Antibody mutations at the surface of TsaE

The target is the tRNA threonylcarbamoyladenosine biosynthesis protein TsaE: MEIRFMLDGIQEAARQFWQAGDGAKVFAFHGAMGAGKTTFIHALCAVKGVTSTVGSPTFSIINEYVWPGGSMFHIDLYRLKGEEEAIQAGVEDCLYSGNICLVEWPERAEGIFPDGTVPVFISAIDPQTRVLRIGDK

The starting antibody Fv, numbered sequentially along each chain: VH: EVKLVESGGGLVQPGGSLTLSCATSGFVSEYDQDYWVRQTPEKRLEWVAYIRYHKNRKYYSDAVKGRFTISRDNAKNTLFLQMSRLKSEDTAVYYCARYENNIMTYWGQGTSVTVSS VL: DVVMTQTPLSLPVSLGDQASISCRSSQSPLNPLSLRSVHWYLQKPGQSPKLLIYKVSNRFSGVPDRFSGSGSGTDFTLKISRVEAEDLGVYFCSQKLNSSNLTFGGGTKLEIK

Predicted complex (target, then binder):
């Protein structure tokens, strides 16, 4: 599935994402630095009705958010060297918790993900427009 | 509902071997973990080993690493703990337990292991 | 490694008393995720441990409302507003910080004076 959006349409794109991702828990976000992964993930959290954070949200590998359905984890693997570091940081426990996980830089720990993980690809078509592909490339 | 029933406990000499079994029931997913947890004669609870269903990933406490092996036969819904080179400090009641939804909710009744000369 | 310290180790009470059991983690987790929350178990005489309170303050199904849990950071408390005979046994707290660090407290025996 493919979703095109500009910044003004990011909330609608996030709503479409959740409809397309029905039943999935773990989403692995692929895209270049600056493609908009973090910005879109924040829109995804807002659309789900995130009300608060748990602990310190800045400079953490794992950020936890509270929403009506429980917890959501925003996980950024950029600075990790591999699967063992991710396990020691508590990433494995998040991925297998049954909570929604939105993961950036999944290639840093490829072997850690549940089989039901949905790959998500984000790229820029032009400076104002992003394309998001859910599932296969 | 998850049901867990341990068996195979007994008296064994130091340096000996013993295999514990846990009959399990209920639905499992790649997200679930099955544990062995032991209770010492002093009544302290200690995790021993667990297996996560995804890729059968296995974890051991430092006290048993290299001596114990956890495994699961999915066709028979049975969890195993193979214990070797047993020591007196391995004397305990051994429980199997299901960790799901980030909580260790279901525990078996336990099976007693005594390591004594 | 993280140690969960329970106090008191033995808590003699009269029926109808209020009881309070403390659990302290030796280290604050670097990232206080809800997955690293504290849970409480009751082991009645001759039985296996059973889940009592999960995620600090949530009563498991069938647990009376005289049981309550509280705490944050490194300090957690289980309270019983009016102890009944069925509440006697050993109480354990637990915490899992990561895949290799599941820790139980040493236990608190609730018993009749």
């Amino acid at each position: 599935m493919e979703i095109r959006f500009m910044l003004d349409g990011i909330q609608e794109a996030a709503r479409q994402f959740w409809q397309a991702g029905d039943g999935a828990k773990v989403f692995a976000f692929h895209g270049a630095m600056g493609a908009g992964k973090t910005t879109f993930i924040h829109a995804l959290c807002a659309v789900k009705g995130v009300t608060s954070t748990v602990g310190s949200p800045t400079f953490s590998i794992i950020n936890e958010y509270v929403w009506p359905g429980g917890s959501m984890f925003h996980i950024d693997l950029y600075r990790l060297k591999g699967e063992e570091e991710a396990i020691q940081a508590g990433v494995e426990d998040c991925l297998y918790s049954g909570n929604i996980c939105l993961v950036e830089w999944p290639e840093r720990a490829e072997g850690i993900f549940p089989d039901g993980t949905v790959p998500v690809f984000i790229s820029a078509i032009d400076p104002q427009t992003r394309v998001l592909r859910i599932g296969d490339k | 509902e998850v049901k867990l029933v341990e068996s195979g406990g007994g008296l064994v000499q130091p340096g000996g071997s013993l295999t514990l079994s846990c009959a399990t029931s209920g639905f499992v997913s790649e997200y679930d973990q099955d544990y062995w947890v032991r209770q010492t004669p002093e009544k302290r609870l200690e995790w021993v080993a667990y297996i996560r269903y995804h890729k059968n990933r296995k974890y051991y406490s430092d006290a048993v690493k290299g001596r114990f092996t956890i495994s699961r036969d999915n066709a028979k819904n049975t969890l195993f703990l193979q214990m070797s080179r047993l020591k007196s400090e391995d004397t305990a009641v051994y429980y199997c337990a299901r960790y799901e939804n980030n909580i260790m909710t279901y525990w078996g009744q336990g099976t007693s292991v005594t390591v004594s000369s | 490694d993280v140690v969960m310290t329970q106090t008191p180790l033995s808590l003699p009470v009269s029926l109808g008393d209020q009881a309070s059991i403390s659990c302290r983690s030796s280290q604050s987790p670097l990232n206080p995720l809800s997955l690293r929350s504290v849970h409480w178990y009751l082991q009645k005489p001759g039985q296996s441990p059973k889940l009592l309170i999960y995620k600090v303050s949530n009563r498991f199904s069938g647990v009376p409302d005289r049981f309550s849990g509280s705490g944050s950071g490194t300090d957690f408390t289980l309270k019983i507003s009016r102890v009944e005979a069925e509440d006697l046994g050993v109480y354990f707290c637990s915490q899992k910080l990561n895949s290799s660090n599941l820790t139980f407290g040493g236990g608190t025996k609730l018993e009749i004076k």

All structures and binding effects described here are computed predictions, and none has been measured.

Mutant 1. Light-chain S99Y underperforms the starting design in silico. The serine in CDR-L3 hydrogen-bonds to target E92 and, through its backbone, to target D93. Tyrosine only rests against D93, and heavy-chain E30 and N102 also lose contacts. A small hydroxyl probably fits beside this acidic pair better than one carried on a long ring.

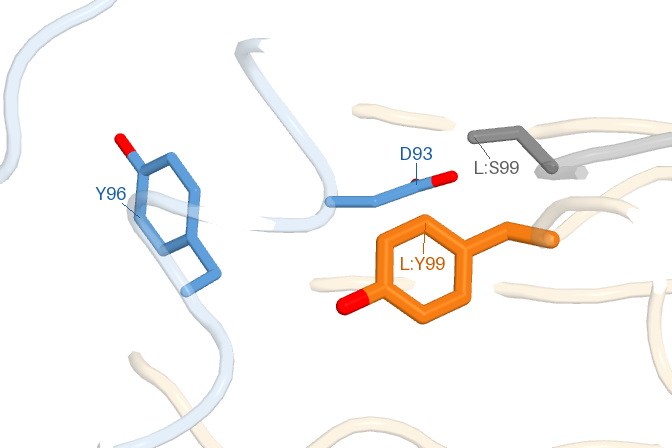
Light-chain S99Y beside target D93 and Y96, with the old binder overlaid on the new pose, the old side chain gray, the new one orange and target residues blue. In every panel, a dashed line is a polar contact in that particular model; the text goes by what most predictions agree on, which may be fewer bonds.

Mutant 2. Heavy-chain Y59F + light-chain L35S + light-chain R36N also underperforms in silico. Phenylalanine lacks the hydroxyl that bonded to target E92. In CDR-L1, serine gives up the leucine's packing against target F73, D93, C94 and S97, while asparagine loses the arginine's hydrogen bond to the backbone of target A89 and only grazes target E64. Any of these losses could contribute.

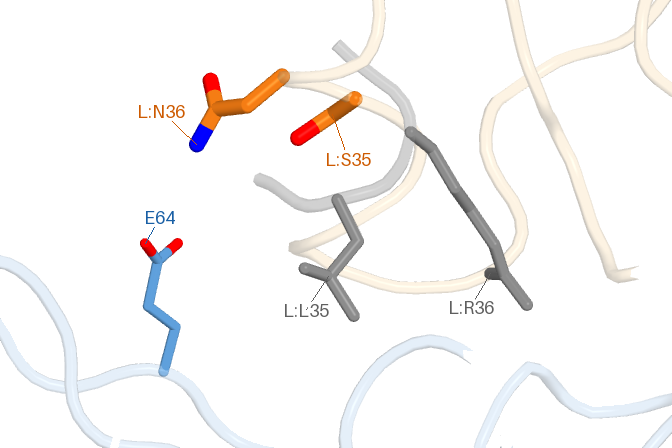
Light-chain L35S + R36N near target E64, with the old binder overlaid on the new pose.

Mutant 3. With heavy-chain R52P + light-chain S34A + light-chain N98R, the design underperforms by a wide margin in silico. No reliable binding arrangement emerges, so the new contacts cannot be read. Previously, R52 in CDR-H2 packed against target E92 and Y96 and formed salt bridges with E92 and D93, S34 hydrogen-bonded to target E64, and N98 was peripheral. Proline removes a charge and restricts the backbone, making it a plausible but unproven cause.

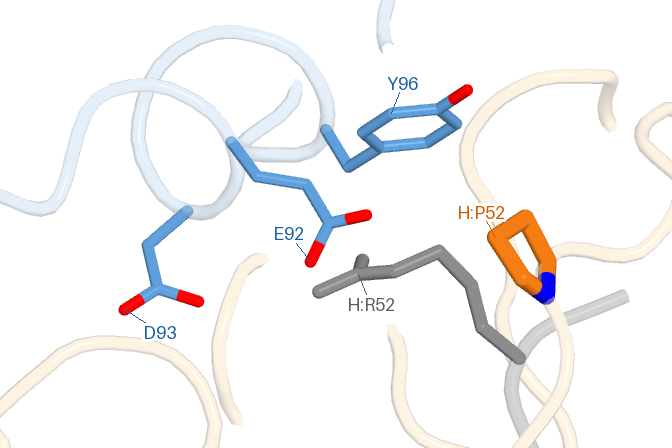
Heavy-chain R52P with target E92, D93 and Y96.

Mutant 4. Heavy-chain H54S outperforms the starting design in silico. The CDR-H2 histidine hydrogen-bonded to target Y96, D115 and the F113 backbone. Serine keeps only the hydrogen bond and packing with Y96, but neighboring heavy-chain K55 picks up the F113 backbone, and light-chain N31 gains a bond to target S60. The smaller side chain may let the loop settle more comfortably. H54S is carried forward in the running best.

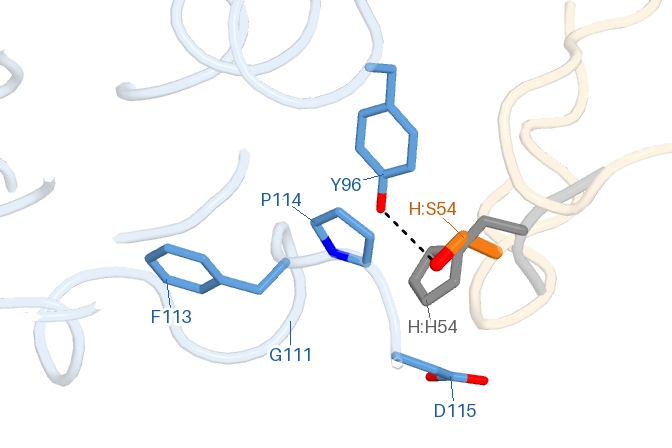
Heavy-chain H54S among target Y96, F113, P114 and D115.

Mutant 5. Heavy-chain R52Q + light-chain L33Y + light-chain S34R underperforms the running best in silico. Glutamine packs against and hydrogen-bonds to target Y96, but surrenders the arginine's salt bridges, here with target E83 and E92, and its packing on E92. In CDR-L1, position 33 moves from target I62 to A89, and R34 loses both of the serine's hydrogen bonds to target E64. With both loops disturbed, the cost cannot be assigned to one mutation.

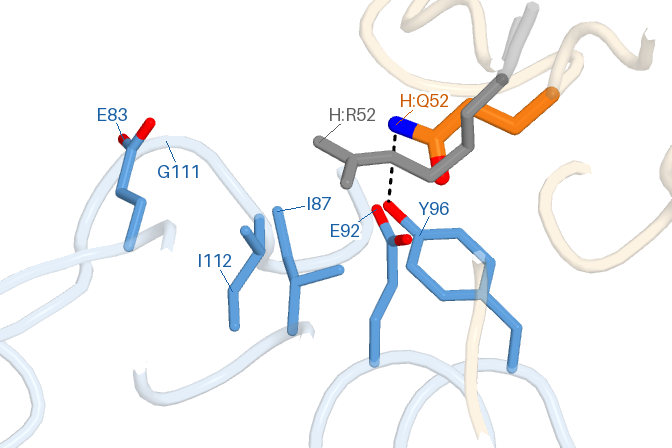
Heavy-chain R52Q with target E83, E92 and Y96.

Mutant 6. The combination heavy-chain E30Y + heavy-chain S54F + light-chain L35N underperforms in silico. Tyrosine in CDR-H1 ends the glutamate's close approach to the like-charged target D115, but also loses its hydrogen bond to that residue's backbone. F54 lies against target Y96, P114 and D115 without the serine's hydrogen bond, and N35 lets go of the patch around target F73. The binder shifts, and the added aromatic surface apparently fails to repay these losses.

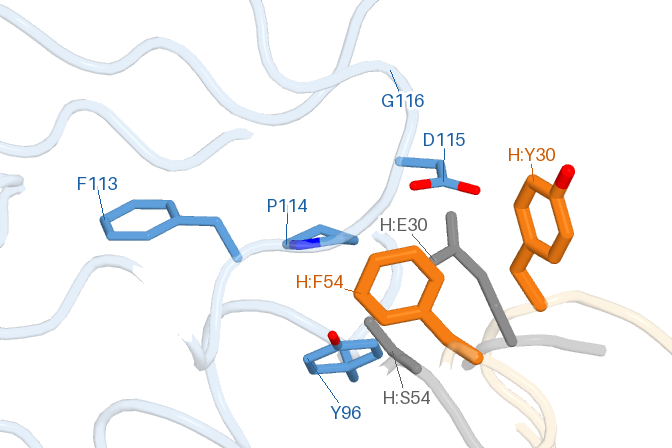
Heavy-chain E30Y + S54F near target Y96, P114 and D115.

Mutant 7. Heavy-chain S54W, on its own, underperforms severely in silico. Like phenylalanine, tryptophan covers target Y96, P114 and D115 and forfeits the hydrogen bond to Y96. The binder shifts again, and heavy-chain E30 and K55 lose their bonds to the target backbone. Taken with the histidine, serine and phenylalanine results, this suggests a cramped site where a small polar residue is worth more than extra packing.

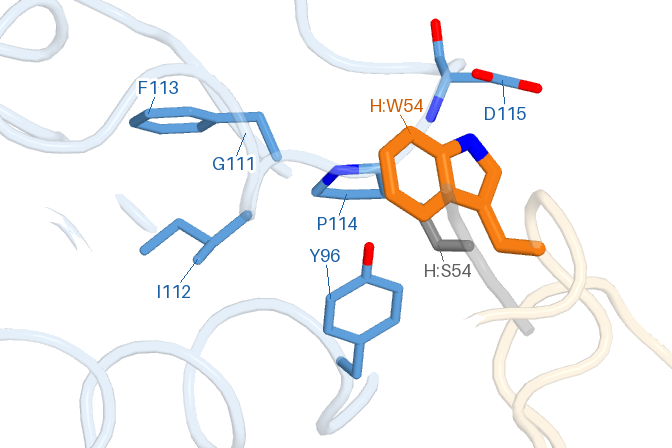
Heavy-chain S54W against target Y96, P114 and D115.

Mutant 8. In silico, heavy-chain R57P + light-chain L33F + light-chain L35I underperforms the running best. Isoleucine preserves the leucine's contacts with target F73, D93, C94 and S97. F33 exchanges target I62 for V54 and adds a backbone hydrogen bond to target E64. The clearest loss is in CDR-H2, where proline abolishes the salt bridge to target E83, although light-chain N31 and R36 also lose hydrogen bonds.

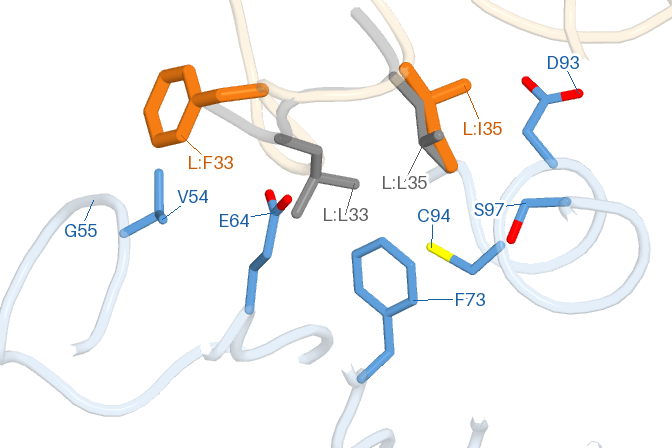
Light-chain L35I + L33F with target V54, E64, F73, D93, C94 and S97.

Mutant 9. Light-chain L30P + N31S + L33V outperforms the running best in silico. Position 30 has no lasting contact before or after, and S31 gives up the asparagine's hydrogen bonds to target S60 and I62. V33 moves from target I62 to V54, with a backbone bond to target E64. Meanwhile, the unchanged light-chain P32 gains packing against target I62, F73 and G90. The benefit may therefore come from reshaping CDR-L1 to seat this proline on a nonpolar patch. All three mutations are retained.

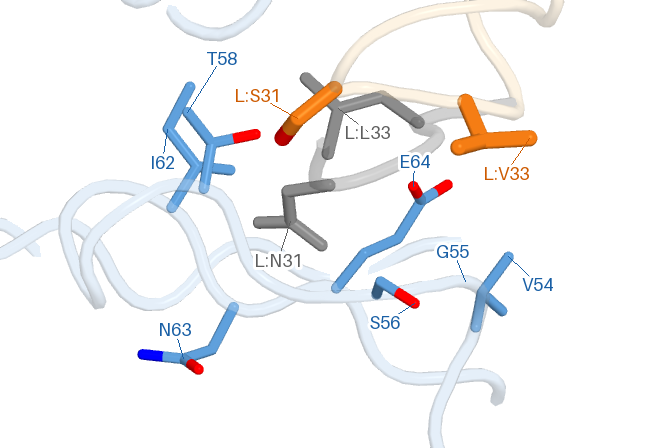
Light-chain N31S + L33V near target V54, I62 and E64.

Mutant 10. Heavy-chain R52Y + light-chain R36K outperforms in silico and becomes the running best. Tyrosine loses the salt bridge to target E92 but still packs against E92 and Y96, suggesting that covering these residues matters more than charge here. The salt bridge from light-chain position 36 moves from target D93 to E64. As the binder shifts, heavy-chain S54 gains hydrogen bonds to target D115, and heavy-chain E30 no longer crowds that aspartate's negative charge. The gain belongs to the pair, since neither mutation is tested alone.

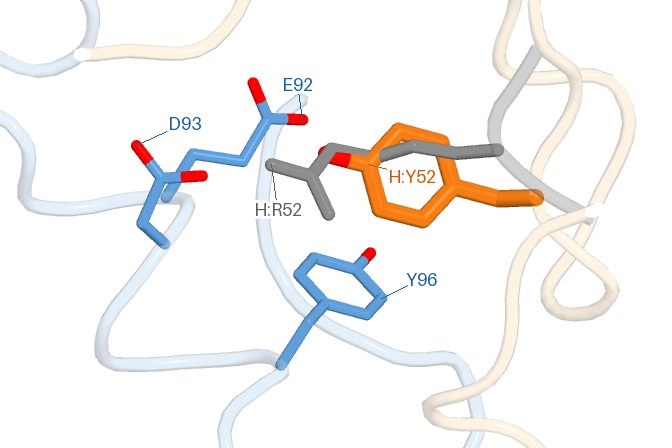
Heavy-chain R52Y with target E92, D93 and Y96.

Mutant 11. Heavy-chain N101Q + light-chain S31N performs on a par with the running best in silico. The longer glutamine in CDR-H3 packs against target S97, which asparagine only brushed. N31 trades the serine's contact with target G90 for packing on target I62 and a hydrogen bond to the A89 backbone, while light-chain P30 loses A89. These modest exchanges seem to cancel, and neither mutation is kept.

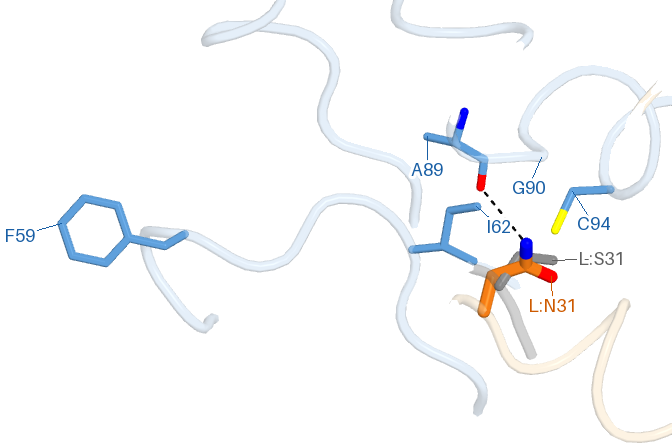
Light-chain S31N near target I62, A89 and G90.

Mutant 12. Light-chain P29W + S31K + P32L underperforms in silico. P29 was marginal, and neither W29 nor K31 finds a stable partner, so the contact with target G90 is lost. P32 had nestled among target F59, I62, E64 and F73, whereas leucine reaches only I62. The binder shifts, and heavy-chain S54 and K55 release target D115. Removing two prolines may cost the loop the shape that fits this patch.

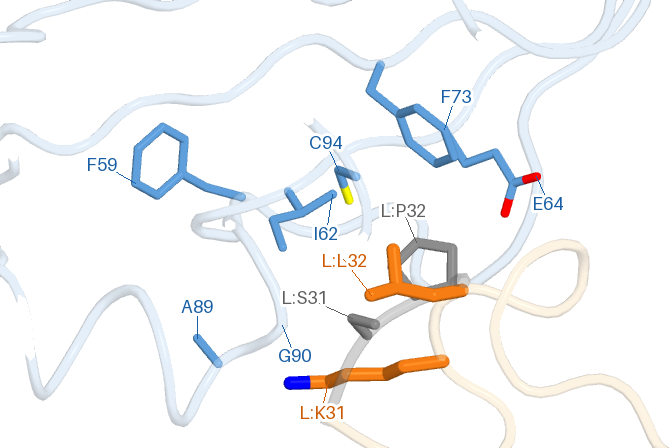
Light-chain P32L + S31K with target F59, I62, E64, F73 and G90.

Mutant 13. The double mutant heavy-chain Y52R + light-chain K36E underperforms the running best in silico. Arginine regains its salt bridge with target E92, but glutamate replaces the attraction to target E64 with a like-charge encounter. Heavy-chain E30 again crowds target D115, while heavy-chain S54 and K55 each lose a hydrogen bond to it. Repulsion is a likely contributor, though its effect cannot be separated from the loss of tyrosine.

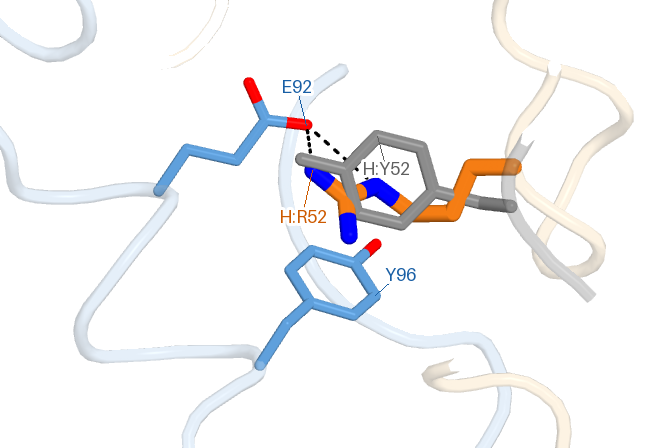
Heavy-chain Y52R beside target E92 and Y96.

Mutant 14. Heavy-chain K55H + R57I underperforms heavily in silico. K55 had bonded to target D115 through its backbone, and R57 had paired with target E92, hydrogen-bonded to the G111 backbone and packed against G111 and I112. The mutant binds in a different orientation, with H55 at target I62 and A89 and I57 at target I62 and F73, a region previously occupied by the light chain. The two basic residues probably help hold CDR-H2 over its acidic site.

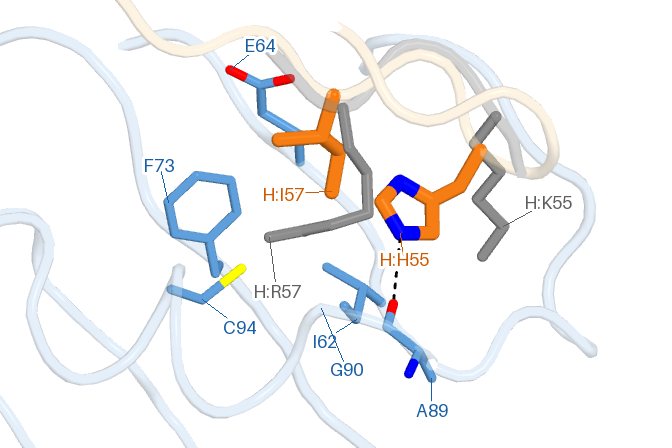
Heavy-chain R57I + K55H near target I62, F73 and A89, with the old binder overlaid on the new pose.

Mutant 15. Heavy-chain N101T + light-chain P30T + light-chain S31Y underperforms in silico. Position 101 stays peripheral, and T30 loses the proline's packing on target A89. Y31 leaves target G90 to pack against target V54, G55, S56 and I62 and bond to the V54 and E64 backbones. Despite these additions, heavy-chain S54 and K55 lose their bonds to target D115. A richer local interface may thus come at the expense of the other chain's fit.

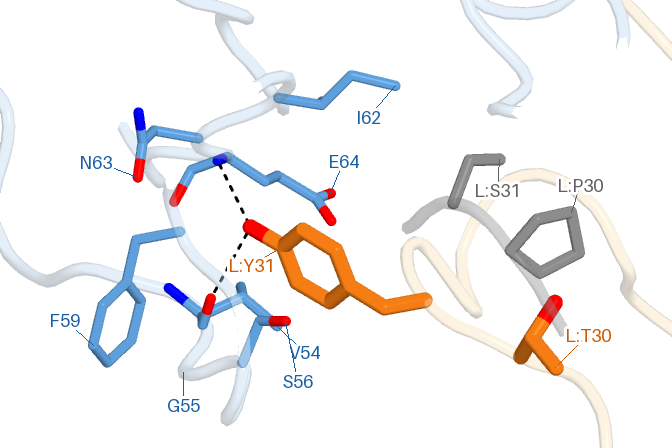
Light-chain S31Y + P30T near target V54, G55, S56, I62 and E64.

Mutant 16. Heavy-chain Q33P + Y52S + N101A underperforms by a large margin in silico. None of the new residues holds on to the target. Q33 and N101 made only glancing contacts, so the most evident loss is the tyrosine's packing against target E92 and Y96, which serine seems too short to replace. Heavy-chain Y31, S54 and K55 also lose contacts, and the proline may add a distortion of CDR-H1.

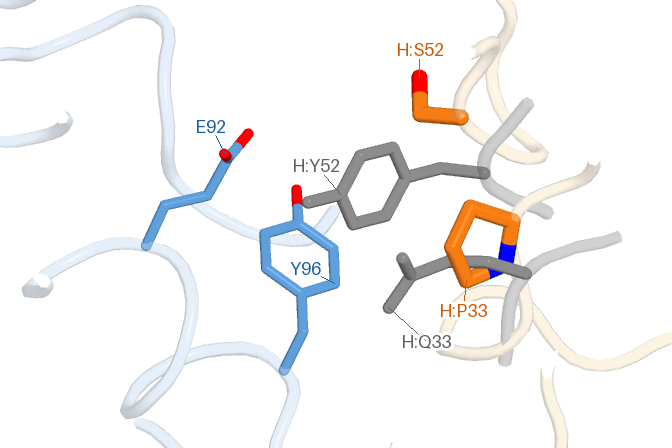
Heavy-chain Y52S + Q33P with target E92 and Y96.

The best design overall is mutant 10, which carries heavy-chain R52Y + H54S and light-chain L30P + N31S + L33V + R36K. It far outperforms the starting design in silico, and its interface is predicted with confidence.

Its sequence is: VH: EVKLVESGGGLVQPGGSLTLSCATSGFVSEYDQDYWVRQTPEKRLEWVAYIYYSKNRKYYSDAVKGRFTISRDNAKNTLFLQMSRLKSEDTAVYYCARYENNIMTYWGQGTSVTVSS VL: DVVMTQTPLSLPVSLGDQASISCRSSQSPPSPVSLKSVHWYLQKPGQSPKLLIYKVSNRFSGVPDRFSGSGSGTDFTLKISRVEAEDLGVYFCSQKLNSSNLTFGGGTKLEIK

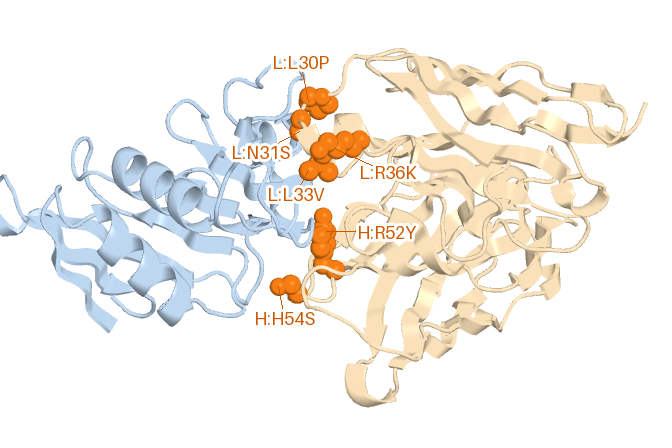
The final complex, with the target pale blue, the binder pale orange and side chains that differ from the start as orange spheres.

The predictions favor a binder that surrounds the target helix bearing E92, D93 and Y96 while holding the sites on either side. On the heavy chain, that means a large side chain at 52, with tyrosine in the best design, packed against target E92 and Y96. R57 supplies a salt bridge to E92 and Y59 a hydrogen bond, while Y31 covers target Y96 and P114. Position 54 favors a small polar residue, which joins E30 and the K55 backbone in bonding to target D115.

On the light chain, the predictions favor a compact CDR-L1, with P30 against target A89, P32 among target F59, I62 and F73, and V33 against target F73, D93 and C94. Lysines at 36 and 96 pair with target E64 and D93, and a small hydroxyl at 99 reaches target E92.

The clearest things to avoid are bulky aromatics at heavy-chain 54 and light-chain 99, each unfavorable as a single mutation. Combined mutants also argue, less directly, against proline or serine at heavy-chain 52, removal of the basic residues at heavy-chain 55 and 57, an acid at light-chain 36, and CDR-L1 changes that loosen the heavy chain's modelled hold on target D115.